# Exploring an antibody interface with a bacterial DUF433 protein

The target, a bacterial DUF433 domain-containing protein: MKGARTMQAVASWISKKADRCGGDACIRDTRIPVWVLVGYRRLGTTDHEILRAYPTLLAGDLEAAWDYLAKNPEEIATAIRENQEGADGFVE

The starting antibody Fv: VH: EVQLVQSGAEVKKPGSSVKVSCKASGYDTEYRVSHWVRQAPGQSLEWIGYIFDFDTNTDYNQKFKNRATLTVDNPTNTAYMELSSLRSEDTAFYYCVNIKLRGDYWGQGTLVTVSS VL: DIQLTQSPSTLSASVGDRVTITCRASESLKYSDGDSLTWFQQKPGKAPKLLMYAASKLQSGVPSRFSGSGSGTEFTLTISSLQPDDFATYYCQQDLSLPYSFGQGTKVEVK

Modelled complex:
């Protein structure tokens, strides 16, 4: 677990709201979708590298994201595929 | 490959404000997080804060919280750092930094000199 | 806030020497199975350059004569055989918690 800025100060959760991340599951009230983080992990990016690049995230957020993946693998796989095949070629 | 180009050097009087720009160029497939760091001549580095371009989430070193303002203009890929109520101790090189999953990209630095 | 103290402040060395720089943190930087410590090199008039992250992971494009070790509160950067390009100032930085903080620097200069 990461040090003083970790789960003790802010609880982690996954939210799905139509007005946030296009309804995709995202980390807390951030706009970072779980499928983005899973994509980085599939490319071999470590948790430390993610947390260094995205200081808004907590270590507990990654634990929540991986748990969400474990419980919803087809949802995440579909989200990755659909966003990689998007007509505009951008990540929202 | 991302390149960061900062605005030019500035000379300011105490009590005034400065706004430094940092324009990103090149194709970038990652979300952009812009950190700001300063370095007084001959001294170490000091972290000012970050802004996440995508959702404008910000956080500041408490030392600067009441004087520093970080903003972004996403259409131009430009981040800004404004520092108000300048003092001579604010004389430093100011750097924007994009911290990426596999490396860091630094602007060339902007010297801000605060003198009477 | 986490304070970092580097030693020595200045180090005089010759090409070919083995150089060791130490960074001590005021609290543990341990994160899971790694440590949140980064090393930068800076030459006069230039921005810092990332050398190593996660205490021991070498950044792409950095020569293998650079290595990092340590965990918890004590870390070292080693240059196995100093080259002319290595005369510079070196900074450690913690990225475990905000605000990020830097050591005071170690200047490696020609003997």

The site centered on the target's helix from Asp47 to Ala53 and the following loop of Tyr54, Pro55 and Thr56. VL faced the helix, while CDR-H3 reached from it toward target Tyr40. CDR-H1 and CDR-H2 covered the loop and nearby target Arg31, Ile32 and Val36.

All structures and changes in binding described here came from calculation, not experiment. Each round made one replacement in the parent, the best design up to that point. Antibody residues are labeled VH or VL and numbered sequentially along each chain.

## Round 1: VL tyrosine 31 to phenylalanine

In CDR-L1, VL Tyr31 lay against target His48, Leu51 and Ala59. Predicted binding was essentially unchanged with phenylalanine, and the parent stayed. The new ring kept the same partners, suggesting that the hydroxyl added little here.

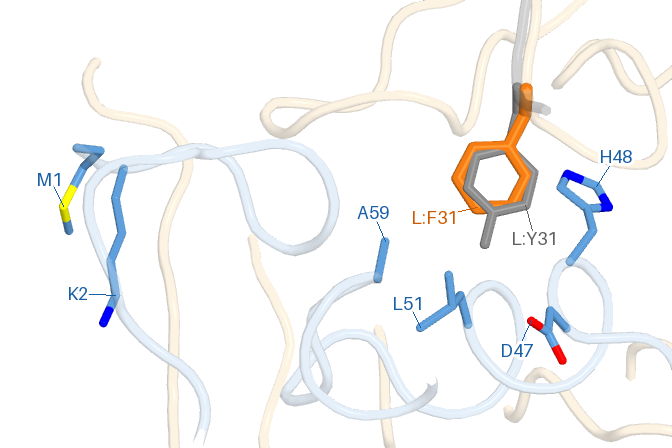
VL tyrosine 31 (old, gray) to phenylalanine (new, orange), with target residues including His48, Leu51 and Ala59 in blue. Here and below, any dashes link polar atoms that lie close in one sampled model; only those that persist from model to model count as bonds in the text.

## Round 2: VL leucine 98 to tryptophan

VL Leu98, in CDR-L3, only grazed target Arg5. The calculation disfavored tryptophan, so it was dropped. The indole brushed target Met1 and Gly3, and contacts appeared elsewhere, including hydrogen bonds to the target's Gly3 and Arg31 backbone. These gains leave the loss unexplained.

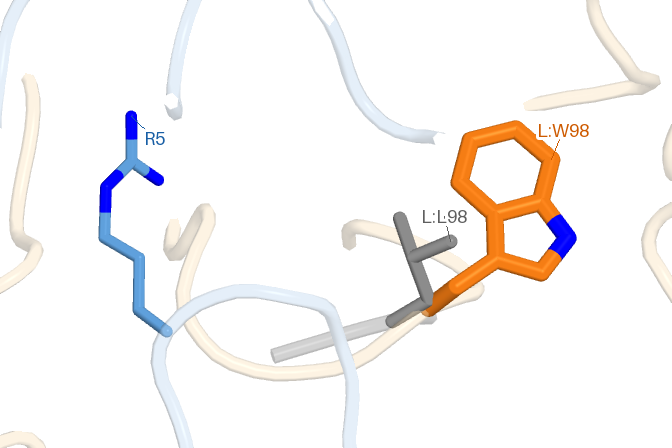
VL leucine 98 to tryptophan, beside target Arg5.

## Round 3: VH arginine 102 to methionine

VH Arg102, in CDR-H3, made light contact with target Leu43, Gly44, Thr45 and Glu49. Predicted binding was weaker with methionine, and arginine was retained. Methionine found no lasting partner. Even a loosely placed positive charge may have been useful near Glu49.

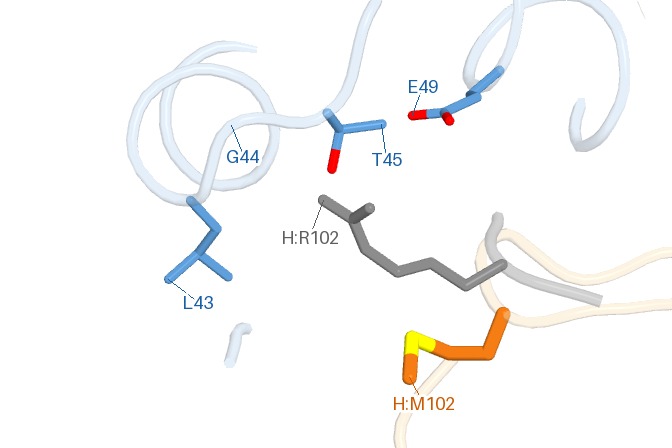
VH arginine 102 to methionine, near target Leu43, Gly44, Thr45 and Glu49.

## Round 4: VH tyrosine 31 to arginine

VH Tyr31, in CDR-H1, rested on target Val36 and Tyr54. Arginine made little difference to predicted binding and was not adopted. It held no persistent target contact, while VH His35 settled against target Pro55, which may have offset the missing ring.

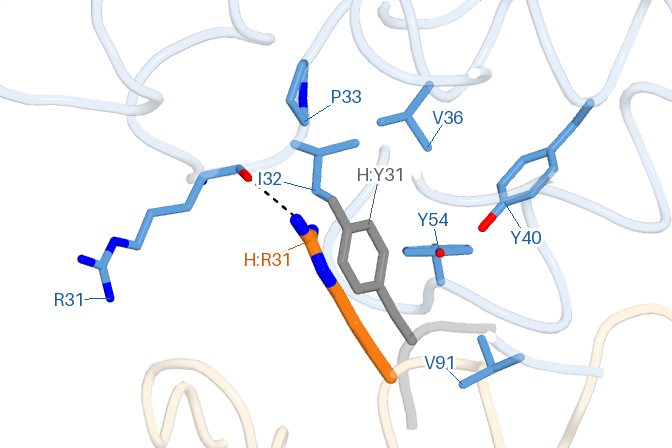
VH tyrosine 31 to arginine, with target Pro33, Val36 and Tyr54 among its neighbors.

## Round 5: VL tyrosine 31 to aspartate

This replacement removed the ring lying against target His48, Leu51 and Ala59. The calculation rated it about level with the parent, which remained. VL Asp31 hydrogen-bonded to target His48, and VL Asp33 engaged that residue too, including its backbone. Polar contacts apparently could stand in for aromatic packing.

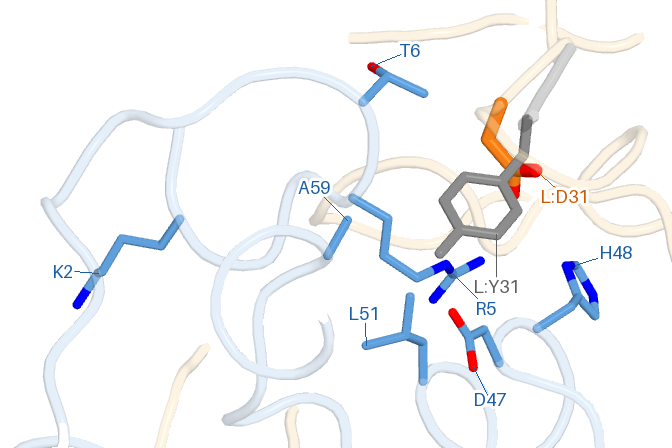
VL tyrosine 31 to aspartate, near target His48, Leu51 and Ala59.

## Round 6: VH tyrosine 50 to alanine

VH Tyr50, in CDR-H2, sat against target Pro55. Alanine was predicted to impair binding severely and was rejected. The complex could no longer be modelled reliably. Aromatic faces pack well against proline rings, and a methyl group probably could not supply that support.

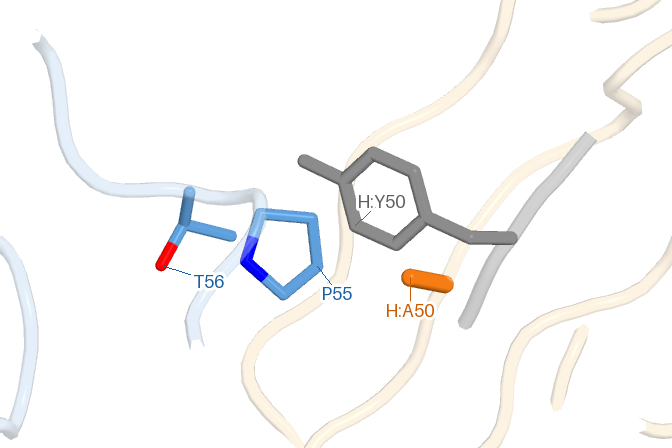
VH tyrosine 50 to alanine, beside target Pro55 and Thr56.

## Round 7: VH lysine 100 to asparagine

VH Lys100, in CDR-H3, skimmed target Arg52 and Ala53. Asparagine weakened predicted binding, so lysine stayed. Only the slight Ala53 contact survived, and the antibody shifted: VH His35 met target Pro55, while VH Leu101 left target Ile50. The lysine may have helped position the loop.

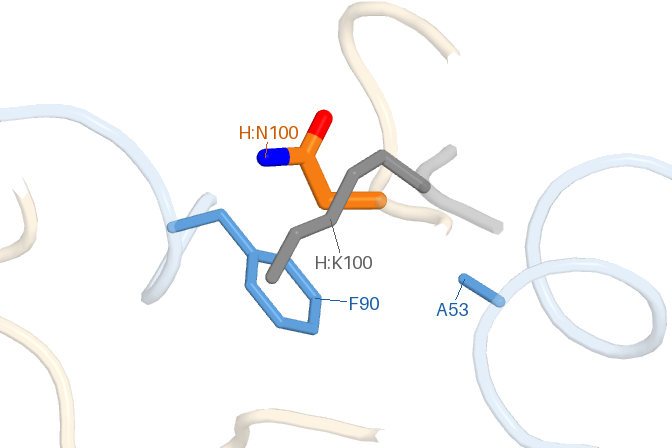
VH lysine 100 to asparagine, with target Ala53 and Phe90.

## Round 8: VL leucine 96 to glutamate

VL Leu96, in CDR-L3, had marginal contact with target Arg5. Glutamate was neither favored nor disfavored by the calculation, and was not kept. It brushed the target from Gly3 to Thr6 without forming a salt bridge, and VL Asp95 lost its packing against target Arg52. A nearby opposite charge was evidently not enough for a gain.

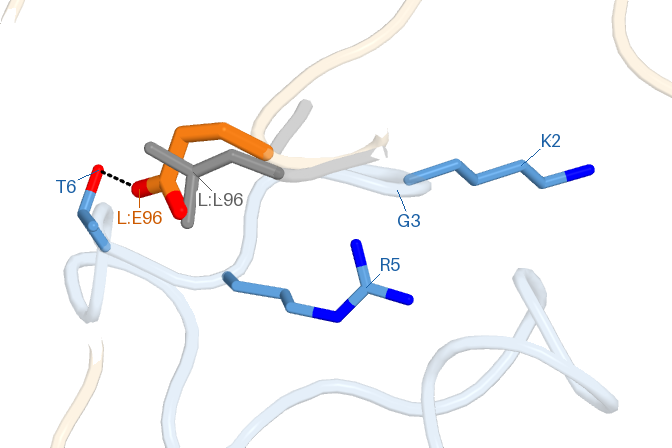
VL leucine 96 to glutamate, near target Lys2, Gly3, Arg5 and Thr6.

## Round 9: VH arginine 102 to tyrosine

Here a ring replaced the arginine that lightly met target Leu43 to Thr45 and Glu49. Predicted binding was much weaker, leaving the parent in place. No trustworthy arrangement of the complex emerged. Like methionine, tyrosine removed the charge near Glu49, and its rigid bulk may have added a poor fit.

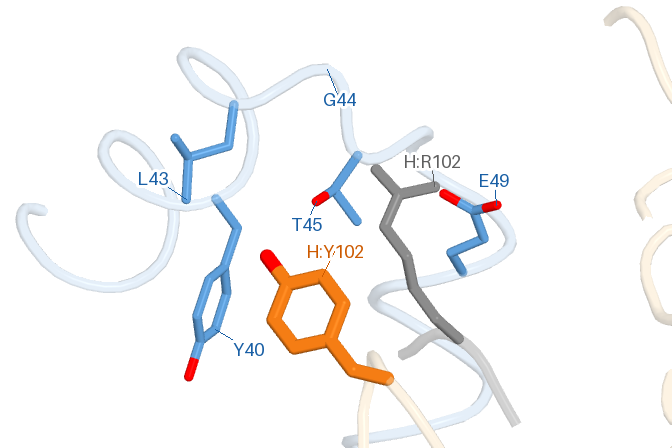
VH arginine 102 to tyrosine, near target Tyr40, Thr45 and Glu49.

## Round 10: VH histidine 35 to leucine

VH His35, in CDR-H1, lay just within reach of target Pro55. The calculation strongly disfavored leucine, which was discarded. The binding orientation became uncertain. So slight a contact hardly explains this, but this position usually faces the VH–VL junction, and histidine may have supported the surrounding loops.

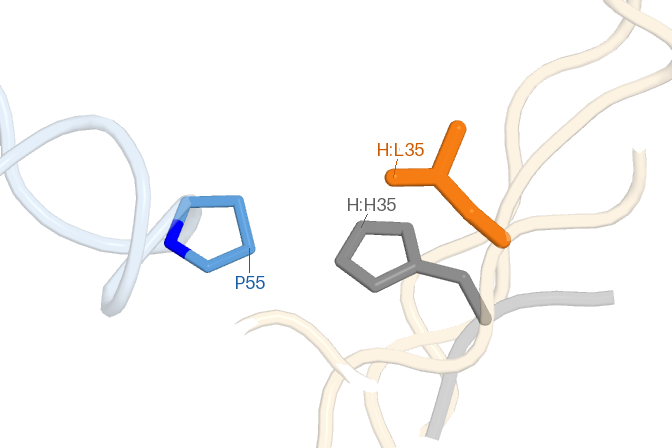
VH histidine 35 to leucine, beside target Pro55.

## Round 11: VH phenylalanine 52 to tyrosine

VH Phe52, in CDR-H2, contacted target Ile32, Tyr54 and Thr56. Tyrosine was predicted to improve binding, and this design became the parent. The ring now lay against target Pro55 and Thr56, and the residue hydrogen-bonded to both the side chain and backbone of Thr56. VH Asn57 lost its own bond to Thr56, while VL Tyr31 gained one to the target's Ala59 backbone. The hydroxyl probably helped by giving an aromatic residue a way to engage the loop's polar groups.

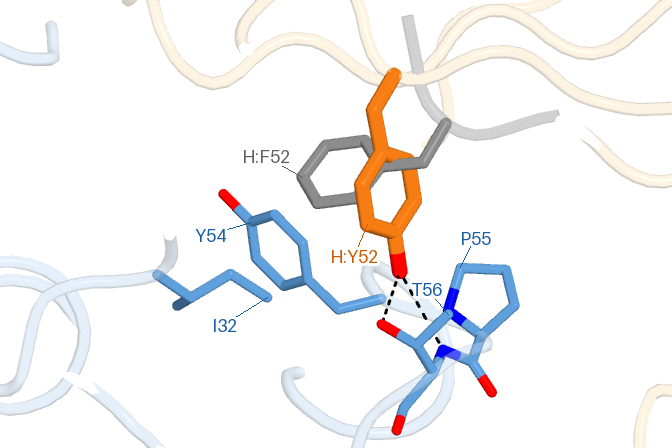
VH phenylalanine 52 to tyrosine, with target Ile32, Tyr54, Pro55 and Thr56.

## Round 12: VL proline 99 to methionine

VL Pro99, in CDR-L3, had only a glancing contact with target Met1. With methionine, predicted binding fell sharply, so proline remained. The new side chain had no consistent target partner. A proline here commonly sets the shape of CDR-L3, making lost loop structure the likelier cause.

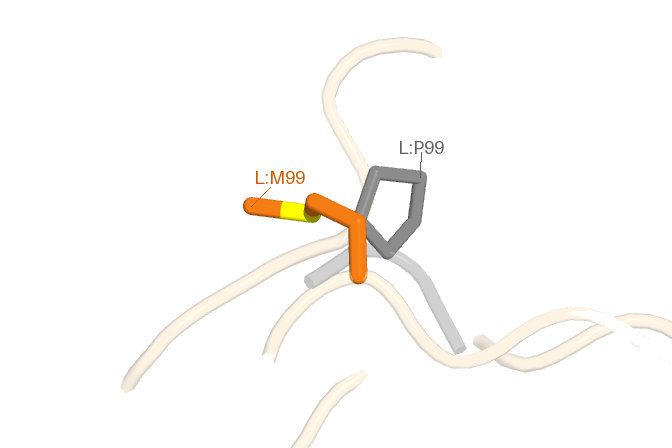
VL proline 99 to methionine, with the old binder laid onto the new pose and no target residue close enough to draw.

## Round 13: VL tyrosine 53 to arginine

The framework residue VL Tyr53 leaned against target Glu49 and hydrogen-bonded to it. Arginine was heavily disfavored by the calculation and was set aside. No dependable model of the complex resulted. Although arginine might pair with Glu49, it removed the ring and probably brought positive charge too close to target Arg52.

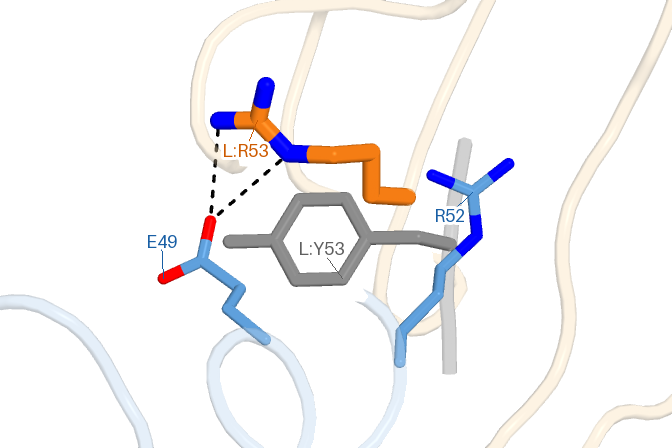
VL tyrosine 53 to arginine, beside target Glu49 and Arg52.

## Round 14: VH valine 33 to phenylalanine

VH Val33, in CDR-H1, touched target Tyr54 and Pro55. Predicted binding was stronger with phenylalanine, which joined VH Tyr52 in the new parent. The larger side chain kept both partners and reached target Thr56, plausibly covering the loop more fully. VH Tyr52 gave up its Pro55 contact and Thr56 hydrogen bonds, instead lying against target Arg31 and Ile32 and bonding to the Arg31 backbone.

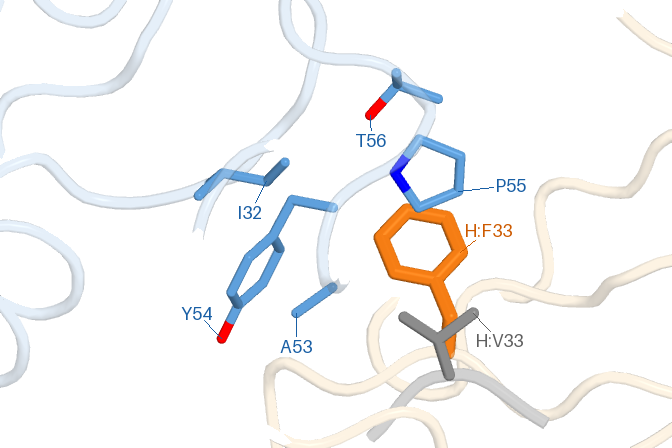
VH valine 33 to phenylalanine, with target Ile32, Tyr54, Pro55 and Thr56.

## Round 15: VL aspartate 95 to glutamate

VL Asp95, in CDR-L3, lay against target Arg52 in a salt bridge, and its backbone hydrogen-bonded to target Arg5. Glutamate left predicted binding about the same and was not carried forward. Only its salt bridge persisted, while VL Tyr53 gained contact with Arg52. Charge seemed more important than length.

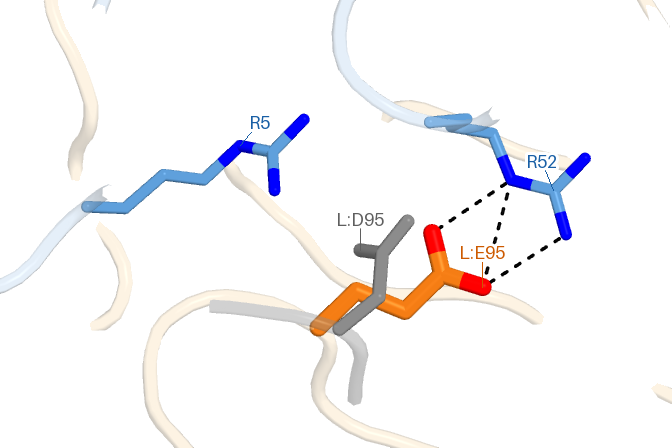
VL aspartate 95 to glutamate, with target Arg5 and Arg52.

## Round 16: VH phenylalanine 54 to alanine

VH Phe54, in CDR-H2, lay along target Arg31. Alanine was predicted to impair binding, and the ring was retained. The small side chain lost hold of the target, and a new contact between VL Leu96 and target Thr6 did not compensate. An aromatic face suits arginine's long, flat-ended side chain, which likely explains the loss.

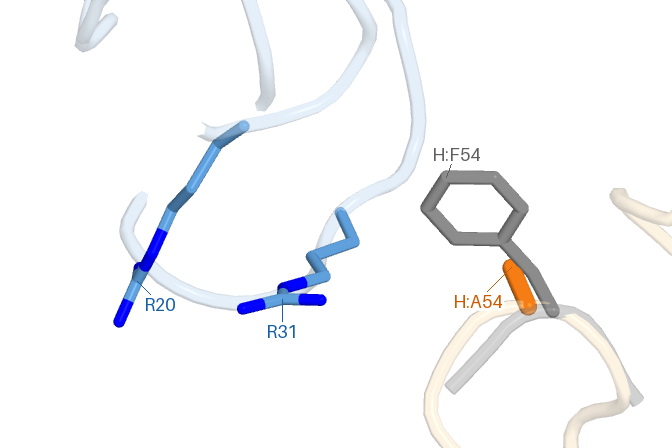
VH phenylalanine 54 to alanine, near target Arg20 and Arg31.

## Round 17: VH tyrosine 31 to phenylalanine

By now, VH Tyr31 touched target Pro33, Trp35 and Val36, and its backbone hydrogen-bonded to target Tyr54. Phenylalanine made predicted binding far weaker and was rejected. It contacted Pro33, Val36 and Tyr54, but Trp35 and the backbone bond were lost. VH Tyr52 also lost packing against target Arg31, and VH Leu101 against target Glu49. Since arginine had been tolerated in an earlier parent, either a polar tip mattered or the position had become more demanding.

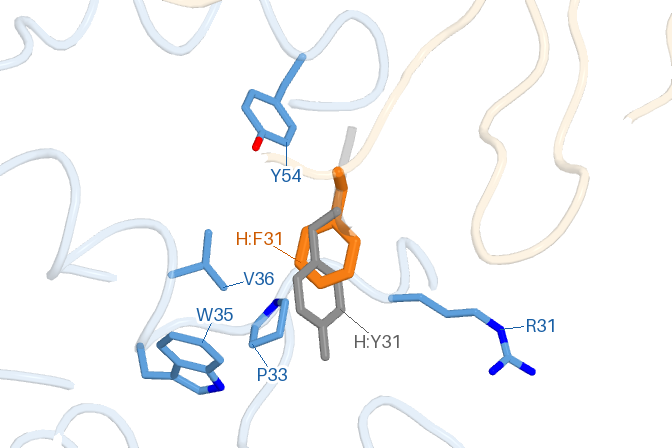
VH tyrosine 31 to phenylalanine, with target Pro33, Trp35, Val36 and Tyr54.

## Round 18: VH leucine 101 to proline

VH Leu101, in CDR-H3, nestled among target Tyr40, Thr45, Glu49, Ile50 and Ala53. The calculation favored proline, and it was kept. Proline retained these partners except Ile50, while VL Ala54 lost contact with target His48. The VH Lys100 backbone now hydrogen-bonded to target Arg52, and VH Arg102 formed a salt bridge with target Glu49. Proline's constrained backbone may have held the loop in a shape that presented its neighbors better.

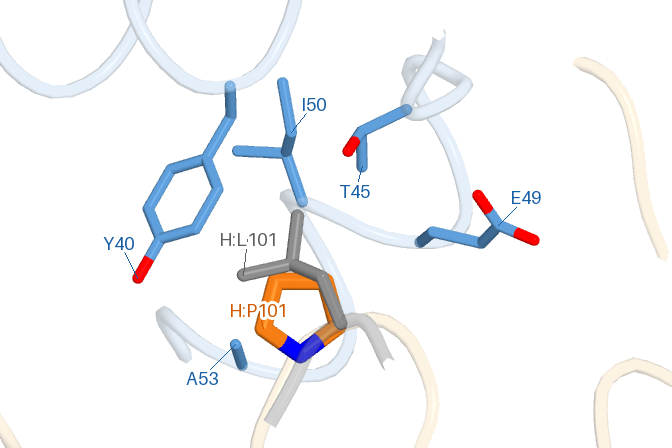
VH leucine 101 to proline, among target Tyr40, Thr45, Glu49, Ile50 and Ala53.

## The resulting design

The best design combined three VH replacements: phenylalanine 52 to tyrosine, valine 33 to phenylalanine and leucine 101 to proline. Its predicted binding was far stronger than at the start, and its interface was modelled with confidence.

Its sequence: VH: EVQLVQSGAEVKKPGSSVKVSCKASGYDTEYRFSHWVRQAPGQSLEWIGYIYDFDTNTDYNQKFKNRATLTVDNPTNTAYMELSSLRSEDTAFYYCVNIKPRGDYWGQGTLVTVSS VL: DIQLTQSPSTLSASVGDRVTITCRASESLKYSDGDSLTWFQQKPGKAPKLLMYAASKLQSGVPSRFSGSGSGTEFTLTISSLQPDDFATYYCQQDLSLPYSFGQGTKVEVK

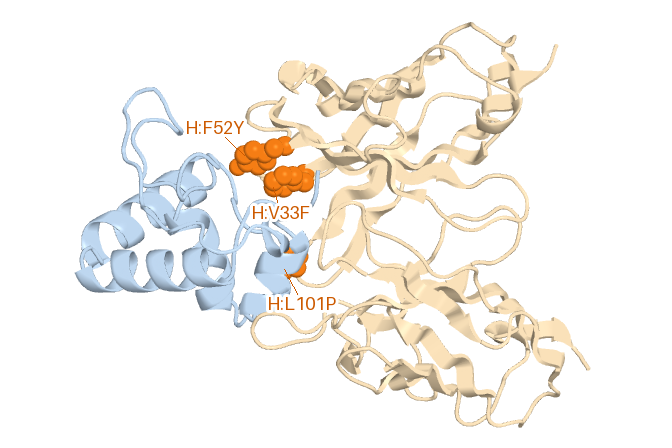
The whole final complex, with the target pale blue, the antibody pale orange and side chains that differ from the start as orange spheres.

## What this target wants from a binder

The predictions favor aromatic coverage of the target's loops. VH Phe33 and VH Tyr50 met target Pro55, while VH Tyr52 and VH Phe54 met target Arg31, the tyrosine adding a hydrogen bond. VH Tyr31 covered target Pro33, Trp35 and Val36.

Along the helix, they favor complementary charges: VH Arg102 for target Glu49, and an acid at VL 95 for target Arg52, which also paired with VH Asp104, a position never varied. VL Tyr53 lay against both of these target residues, and VH Pro101 fitted between the helix and target Tyr40. VL 31 and VL 96 tolerated the replacements tried, without gain.

The calculations argue against trimming VH Tyr50 or VH Phe54 to alanine, removing the hydroxyl of VH Tyr31, neutralizing VH Arg102, or putting arginine at VL 53 or tryptophan at VL 98. They also favor keeping VH His35, VH Lys100 and VL Pro99, which hardly touched the target when tested but may have shaped the loops that did.